Substitutions in a nanobody modelled against an archaeal glutaredoxin family protein

The target was a glutaredoxin family protein, or possibly one domain of it, from a Candidatus Bathyarchaeota archaeon. Its site combined acidic loops, strands bearing both charged and hydrophobic side chains, and a helical edge. All structures and binding outcomes described here came from computation, and none was measured.

Target sequence: MGELITVRVEGERSEHGVFVFALSTCGWCKRTKEFLRENDVAFEYVDVDKCTMDEKREVGRILKERDVPLGFPVTIVDDEVVISGFKPDEFREALGL

Starting nanobody sequence: QVQLQESGGGLVQAGGSLRLSCAVSGSNFKILRVDWYRQAPGKQRELVASLTGDLPTSYADSVKGRFTITRDNAKNTVYLQMNSLKPEDTAVYYCHAGIRYLDSSGRRYPYWGQGTQVTVSS

This is the structural model for those sequences.
Amino acid sequence: MGELITVRVEGERSEHGVFVFALSTCGWCKRTKEFLRENDVAFEYVDVDKCTMDEKREVGRILKERDVPLGFPVTIVDDEVVISGFKPDEFREALGL
Amino acid sequence: QVQLQESGGGLVQAGGSLRLSCAVSGSNFKILRVDWYRQAPGKQRELVASLTGDLPTSYADSVKGRFTITRDNAKNTVYLQMNSLKPEDTAVYYCHAGIRYLDSSGRRYPYWGQGTQVTVSS
Repeated sequence: MGELITVRVEGERSEHGVFVFALSTCGWCKRTKEFLRENDVAFEYVDVDKCTMDEKREVGRILKERDVPLGFPVTIVDDEVVISGFKPDEFREALGL
Repeated sequence: QVQLQESGGGLVQAGGSLRLSCAVSGSNFKILRVDWYRQAPGKQRELVASLTGDLPTSYADSVKGRFTITRDNAKNTVYLQMNSLKPEDTAVYYCHAGIRYLDSSGRRYPYWGQGTQVTVSS
């Protein structure tokens, strides 16, 4: 039963399931995490560069299944909305900000 | 409206198992995510397990390998299987769900259950 290494960031806006696929060294990924924290949004993230090879394959499957364009960050809201890159207006729309 | 009903709590000896259930009832809704939280007396509520759609499940470090969150979409029910229970697992366990109604605004609403007591004796 494989699991991804995820980090949960708590926040008062917890009505959405927010999941960020990131790289730990990526500036846009850091900005996405900052945006979510500044808006008090609960979210989970995984830094894919810190994953094992098996975990990276699982991430690849998840993203490929959802037809995600190449690149990080990828933010998935409620497993319904996929946002590629740092896009504050799209984040606000998906999260009701 | 949507209602969450938790069940499966009780008294169990250390090393034992319990399965908690969170049944979501209502009409014209989709469960977006379910979390299990717990709160021991005098402590802050903590996240135990989380499930969103078909994305990977996640767990607090203190329960990894012992607890498993699963779902039955036909029954709109989410389970927390708790194995190898320890006295420090004693808490009120809460189901928390993000729900989207299928008919109008597309707005998401969070719902909490009332909690179910789990007591693990040594």

Residues were numbered sequentially along each chain, without an antibody numbering scheme. All substitutions were in the binder, and each mutant was built on and compared with the baseline, the best design up to that point.

The first mutant combined L55F and P56T in CDR2. Leu55 had packed against target Phe19, Ile76 and Asp79, and Pro56 against target Leu4 and Ile62. This form of the binder was predicted to grip the target far less tightly. No reliable pose emerged. Extra bulk and loss of proline's rigidity could each have disturbed the fit to this largely hydrophobic patch.

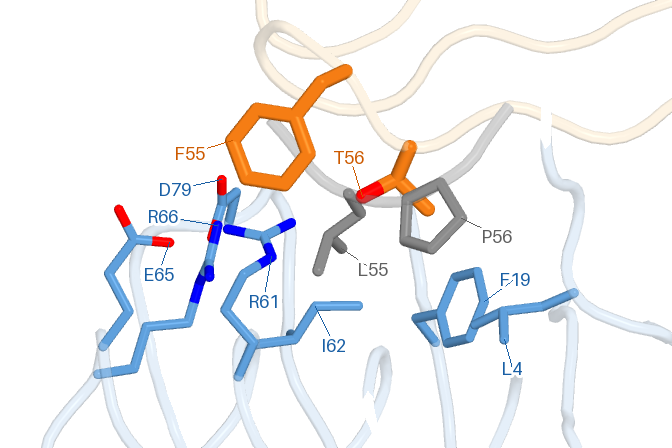
L55F and P56T overlaid on the baseline pose near target Leu4, Phe19, Ile62 and Asp79, with old side chains gray, new ones orange and target residues blue. Dashes in these pictures mark polar contacts in a single prediction; the discussion ignores those that don't recur across predictions.

R108D replaced a CDR3 arginine that lay against target Glu15 and His16 and formed salt bridges with target Asp78 and Glu80. Taken alone, it was expected to bind far less tightly than the baseline. The complex could not be modelled with confidence, plausibly because a new carboxylate was repelled by three acidic neighbours.

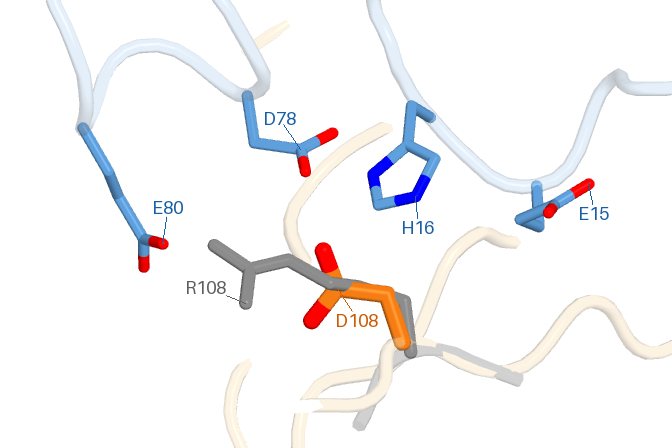
R108D overlaid on the baseline pose near target Glu15, His16, Asp78 and Glu80.

R33I was paired with P56T. Arg33, in CDR1, had hydrogen-bonded to the backbone of target Ser14 and His16 and packed against His16 and Gly17, while lying near the like-charged target Arg8. Pro56 had touched target Leu4 and Ile62. The pair was a large predicted loss for binding, with no dependable pose. Isoleucine would remove the charge conflict but could not supply those hydrogen bonds; its share of the loss was unresolved.

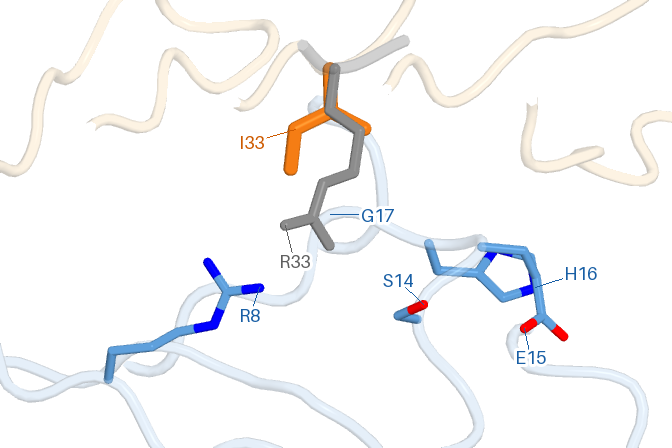
R33I overlaid on the baseline pose near target Arg8 and Ser14 to Gly17.

L32A shortened a CDR1 leucine resting on target Asp78. This form was predicted to grip about as tightly as the baseline and was not kept. Alanine preserved the contact, suggesting that leucine's extra carbons added little. Elsewhere, binder Tyr37 lost its hydrogen bond to target Arg8.

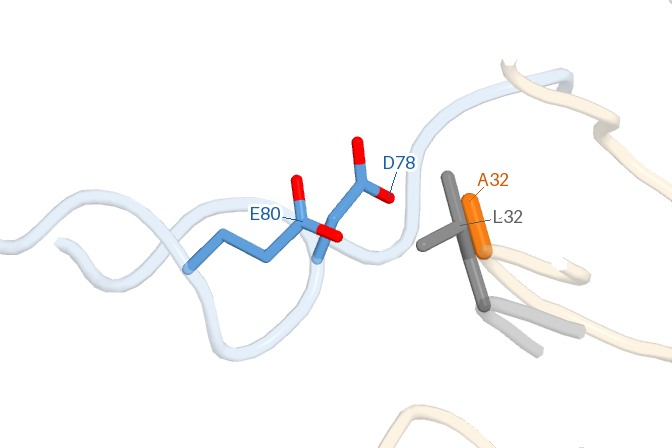
L32A with target Asp78 and Glu80.

K30R altered a CDR1 lysine that formed a salt bridge with target Glu80. The variant was expected to bind about as tightly as the baseline, which stayed unchanged. Arginine made the same bridge, so either cation appeared to serve.

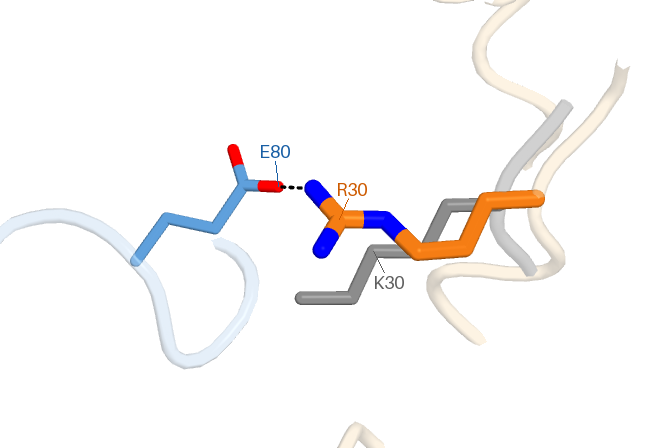
K30R with target Glu80.

R33I and L55F together replaced the arginine bound to the target's Ser14 to Gly17 loop and the leucine against target Phe19, Ile76 and Asp79. In the model, this was a heavy loss for binding. No trustworthy pose was found, and either lost hydrogen bonds or crowding could have been responsible.

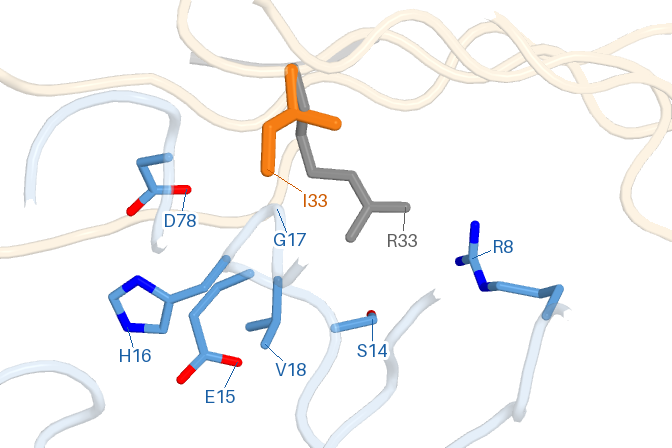
R33I overlaid on the baseline pose near target Arg8, Ser14, His16 and Gly17.

P56T was next combined with Y59H, also in CDR2. Pro56 had contacted target Leu4 and Ile62, and Tyr59 target Glu3. This form was predicted to grip much less tightly, and its placement was uncertain. P56T had now appeared in three weakened mutants, which cast suspicion on it without isolating it.

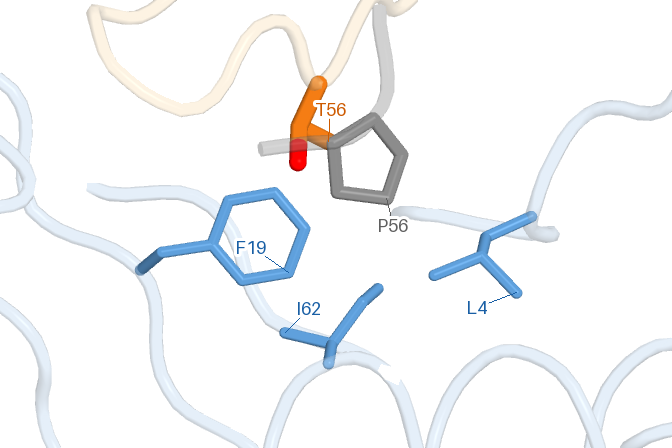
P56T overlaid on the baseline pose near target Leu4, Phe19 and Ile62.

P56A and S58D changed the same proline and a CDR2 serine hydrogen-bonded to target Glu44. Taken together, they were expected to bind far less tightly than the baseline. No reliable pose resulted. Aspartate would face a like charge on Glu44, and alanine would offer the hydrophobic patch less surface.

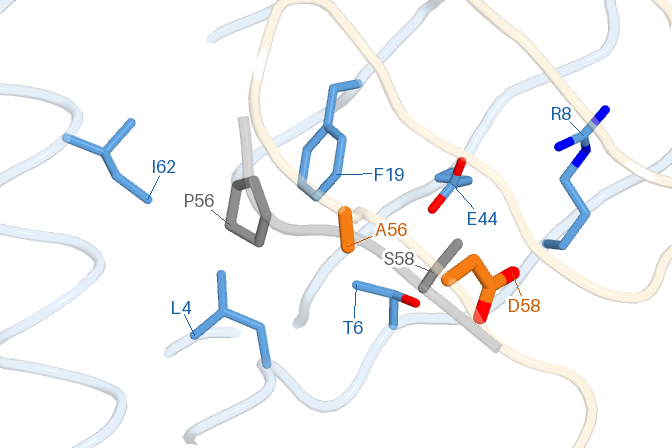
P56A and S58D overlaid on the baseline pose near target Leu4, Glu44 and Ile62.

D54K and S58L both lay in CDR2. Asp54 had made a backbone hydrogen bond to target Asp79, bringing two negative charges close, and Ser58 had hydrogen-bonded to target Glu44. The pair was a large predicted gain for binding and became the baseline. Lys54 kept the backbone bond without the charge conflict, while Leu58 packed against target Thr6 and Glu44. Both relief of repulsion and added packing may have helped. Among other shifts, binder Tyr59 left target Glu3, and binder Arg108 gave up its salt bridge to target Asp78 and reached the backbone of target Ala94.

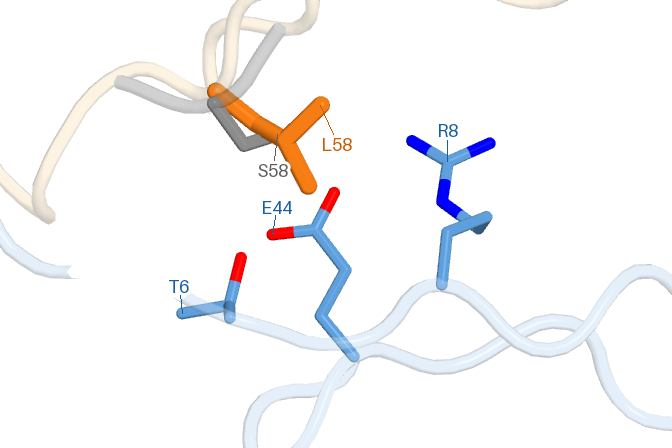
S58L with target Thr6, Arg8 and Glu44.

P56W and P110R replaced the CDR2 proline on target Leu4 and Ile62 and a CDR3 proline on target Ser14 and Glu15. This form was predicted to grip far less tightly, with no well-defined pose. Two compact, rigid residues had become large ones, and either might have disrupted the fit.

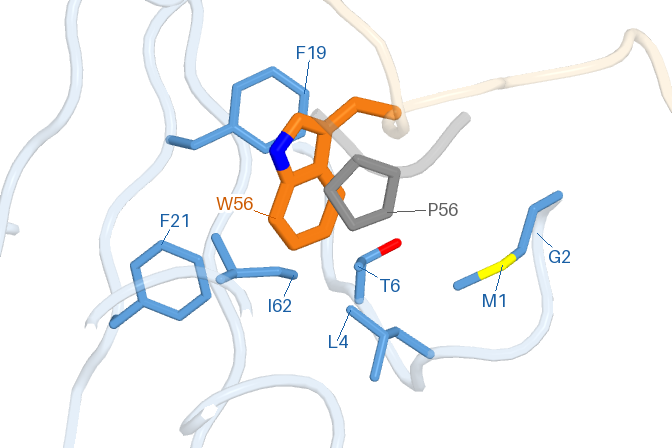
P56W with target Leu4, Phe19, Phe21 and Ile62.

G98T added a side chain to a CDR3 glycine that only grazed target Ser14 and Glu15. On its own, it was expected to bind much less tightly than the baseline. The model gave no dependable pose. The sparse contacts did not explain this, although threonine may have lacked room or disfavoured the loop's backbone shape.

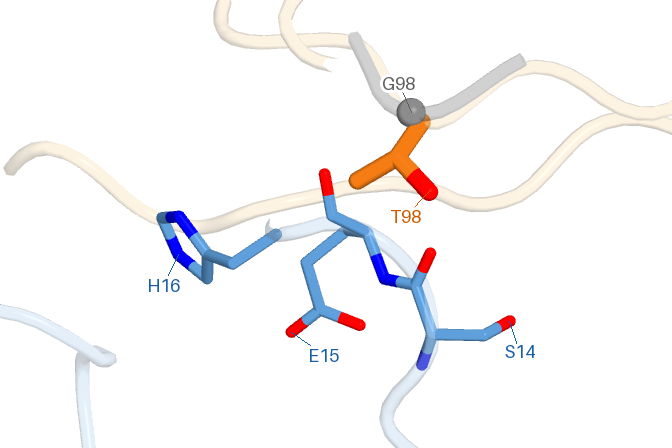
G98T overlaid on the baseline pose near target Ser14, Glu15 and His16.

L55F alone enlarged the leucine against target Phe19, Ile76 and Asp79. By computation, it was a large loss for binding, and no reliable pose was obtained. Hydrophobicity alone therefore seemed insufficient, with the rigid ring probably fitting poorly. This substitution could have accounted for the losses in both earlier mutants containing it.

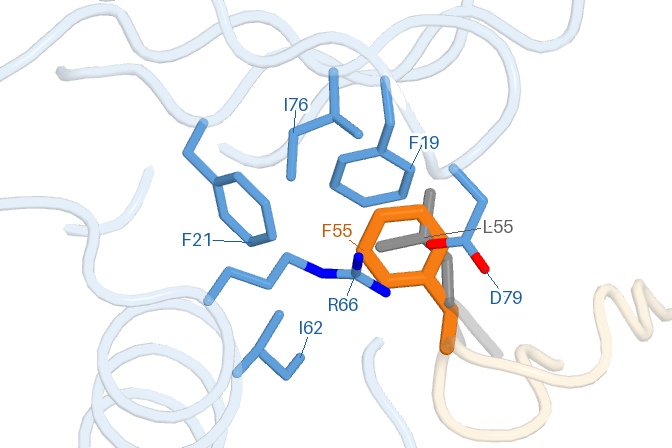
L55F with target Phe19, Ile62, Ile76 and Asp79.

R108S replaced an arginine that by now packed against target Glu15 and His16 and hydrogen-bonded to the backbone of target Ala94. This form was predicted to grip more tightly and became the baseline. Ser108 touched only Glu15, and binder Leu32 lost a contact with target His16, so the contacts did not explain the gain. A long, flexible side chain may have been costly to accommodate. Together with R108D, this suggested that avoiding negative charge here mattered more than supplying positive charge.

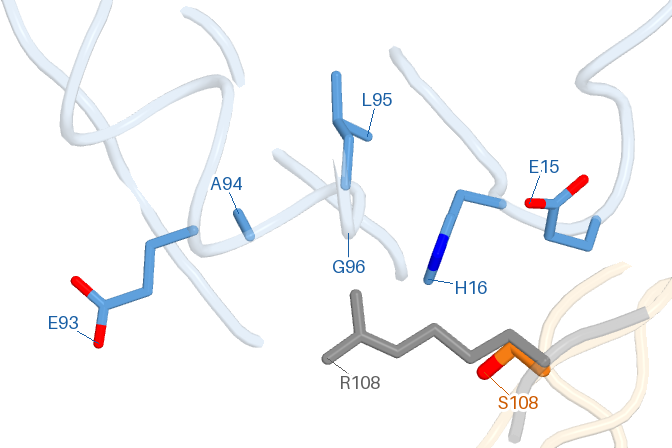
R108S with target Glu15, His16 and Ala94.

L32M and G53S changed the leucine on target Asp78 and a CDR2 glycine in marginal contact with target Asp79. The double mutant was expected to bind far less tightly than the baseline and could not be placed reliably. The earlier tolerance of alanine at position 32 hinted that losing glycine was the problem, but neither substitution was tested separately.

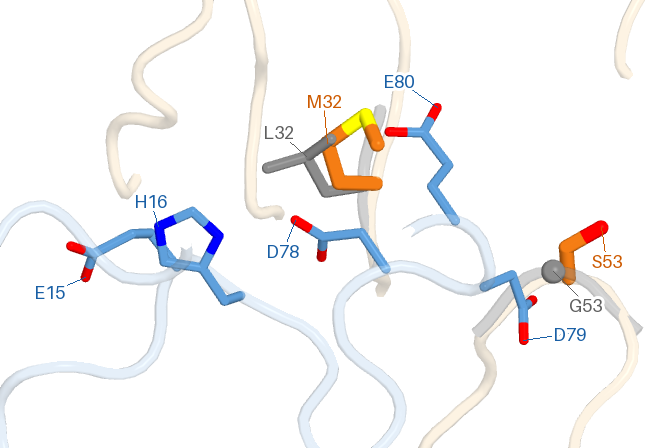
L32M and G53S with target Asp78, Asp79 and Glu80.

L32N was paired with R33L. Leu32 had touched target Asp78, while Arg33 had packed along target Glu15 to Gly17 and hydrogen-bonded to the His16 backbone. The pair was a steep predicted loss for binding, without a credible pose. Leucine, like isoleucine, could not make that side-chain hydrogen bond, though asparagine may also have contributed.

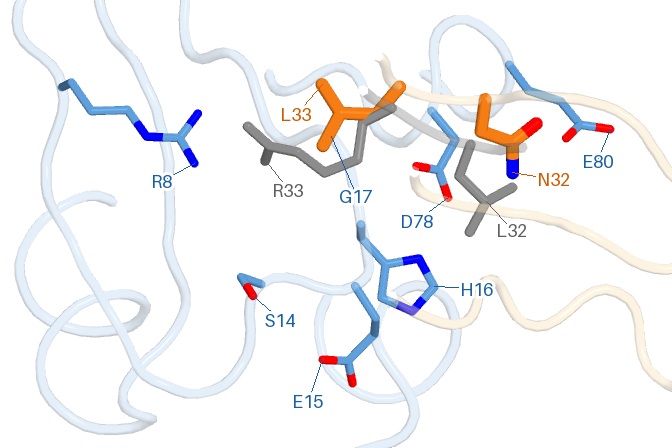
L32N and R33L with target Glu15, His16, Gly17 and Asp78.

L55P placed a proline where leucine had met target Phe19, Ile76 and Asp79. This form was predicted to grip far less tightly, and no firm pose emerged. Proline would shorten the side chain and constrain the backbone. With phenylalanine also disfavoured, the position appeared to suit leucine's particular shape.

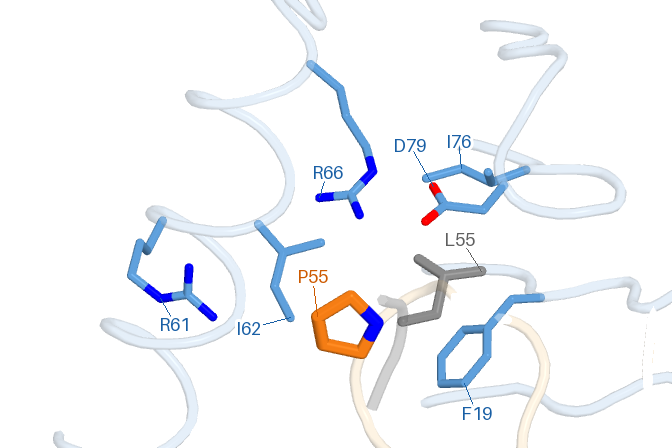
L55P overlaid on the baseline pose near target Phe19, Ile76 and Asp79.

D35Y replaced a CDR1 aspartate that formed a salt bridge with target Arg8 while lying near the like-charged target Glu44. By itself, it was expected to bind much less tightly than the baseline. Tyrosine packed against Arg8 and hydrogen-bonded to it, but binder Ser50 lost its own bond to Arg8, and binder Arg33 exchanged its backbone partner from target His16 to Ser14. A neutral ring was apparently a poor replacement for the charge pair.

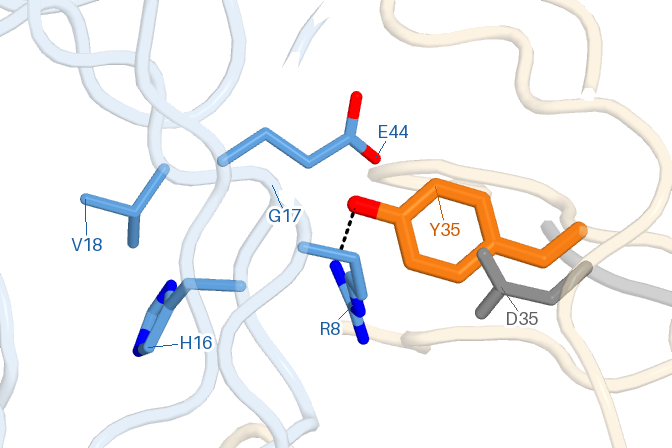
D35Y with target Arg8 and Glu44.

L58S and S108R restored two starting residues. Leu58 had packed against target Thr6 and Glu44, and Ser108 against target Glu15. The reversion was a large modelled loss for binding. Ser58 regained its hydrogen bond to Glu44 and Arg108 its salt bridges to target Asp78 and Glu80, but binder Asp35 lost its bridge to target Arg8. Lys54 was thus insufficient to sustain the predicted gains, and more salt bridges did not guarantee improvement.

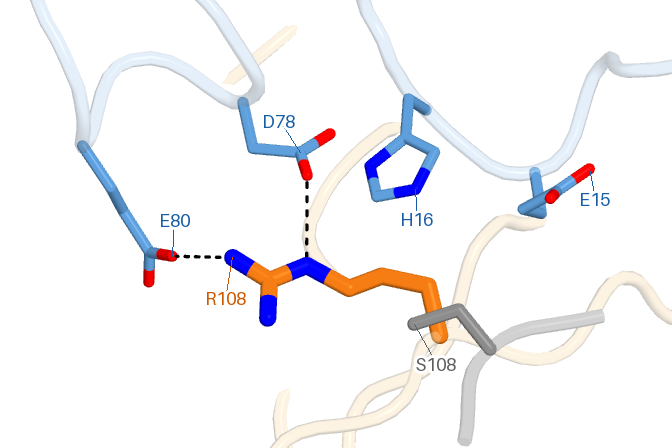
S108R with target Glu15, His16, Asp78 and Glu80.

K30R was retested on the current baseline, where Lys30 still paired with target Glu80. This form was predicted to grip about as tightly and was not kept. The salt bridge persisted, again suggesting that the two cations were interchangeable.

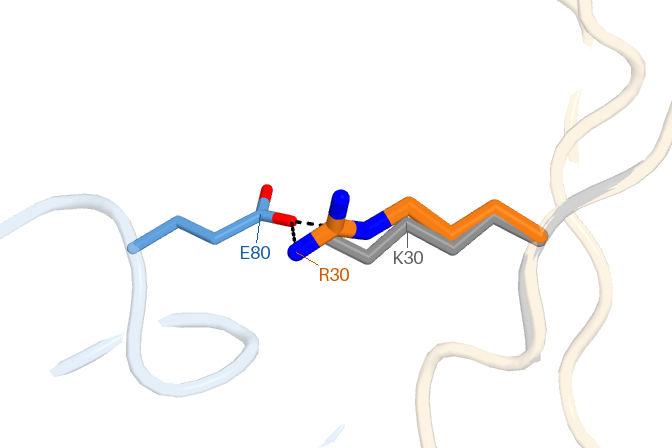
K30R with target Glu80.

The best design carried D54K, S58L and R108S. It had a confidently modelled interface and was predicted to bind far better than the starting nanobody.

Final nanobody sequence: QVQLQESGGGLVQAGGSLRLSCAVSGSNFKILRVDWYRQAPGKQRELVASLTGKLPTLYADSVKGRFTITRDNAKNTVYLQMNSLKPEDTAVYYCHAGIRYLDSSGRSYPYWGQGTQVTVSS

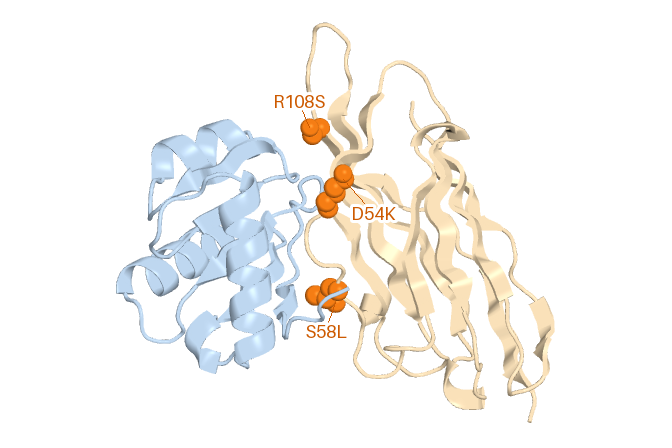
The final complex, with the target pale blue, the binder pale orange and side chains differing from the start as orange spheres.

Overall, the predictions favoured a closely fitted, aliphatic CDR2, with Leu55 against target Phe19 and Ile76, Pro56 against target Leu4, Phe19 and Ile62, and Leu58 against target Thr6 and Glu44. They also favoured Asp35 opposite target Arg8, supported by binder Tyr37 and Ser50, and Arg33 bonded to the target's His16 backbone. Near target Asp79 and Glu80, the preferred design carried Lys54, Arg100 and a cation at position 30, whereas a small, neutral serine suited position 108. The evidence for binder positions 33, 54, 56 and 58 came only from paired substitutions, and Tyr37, Ser50 and Arg100 were never varied. The predictions argued against acidic side chains facing the target's acidic loops, phenylalanine or proline at position 55, tyrosine at 35, threonine in place of Gly98 and, less certainly, replacing Gly53.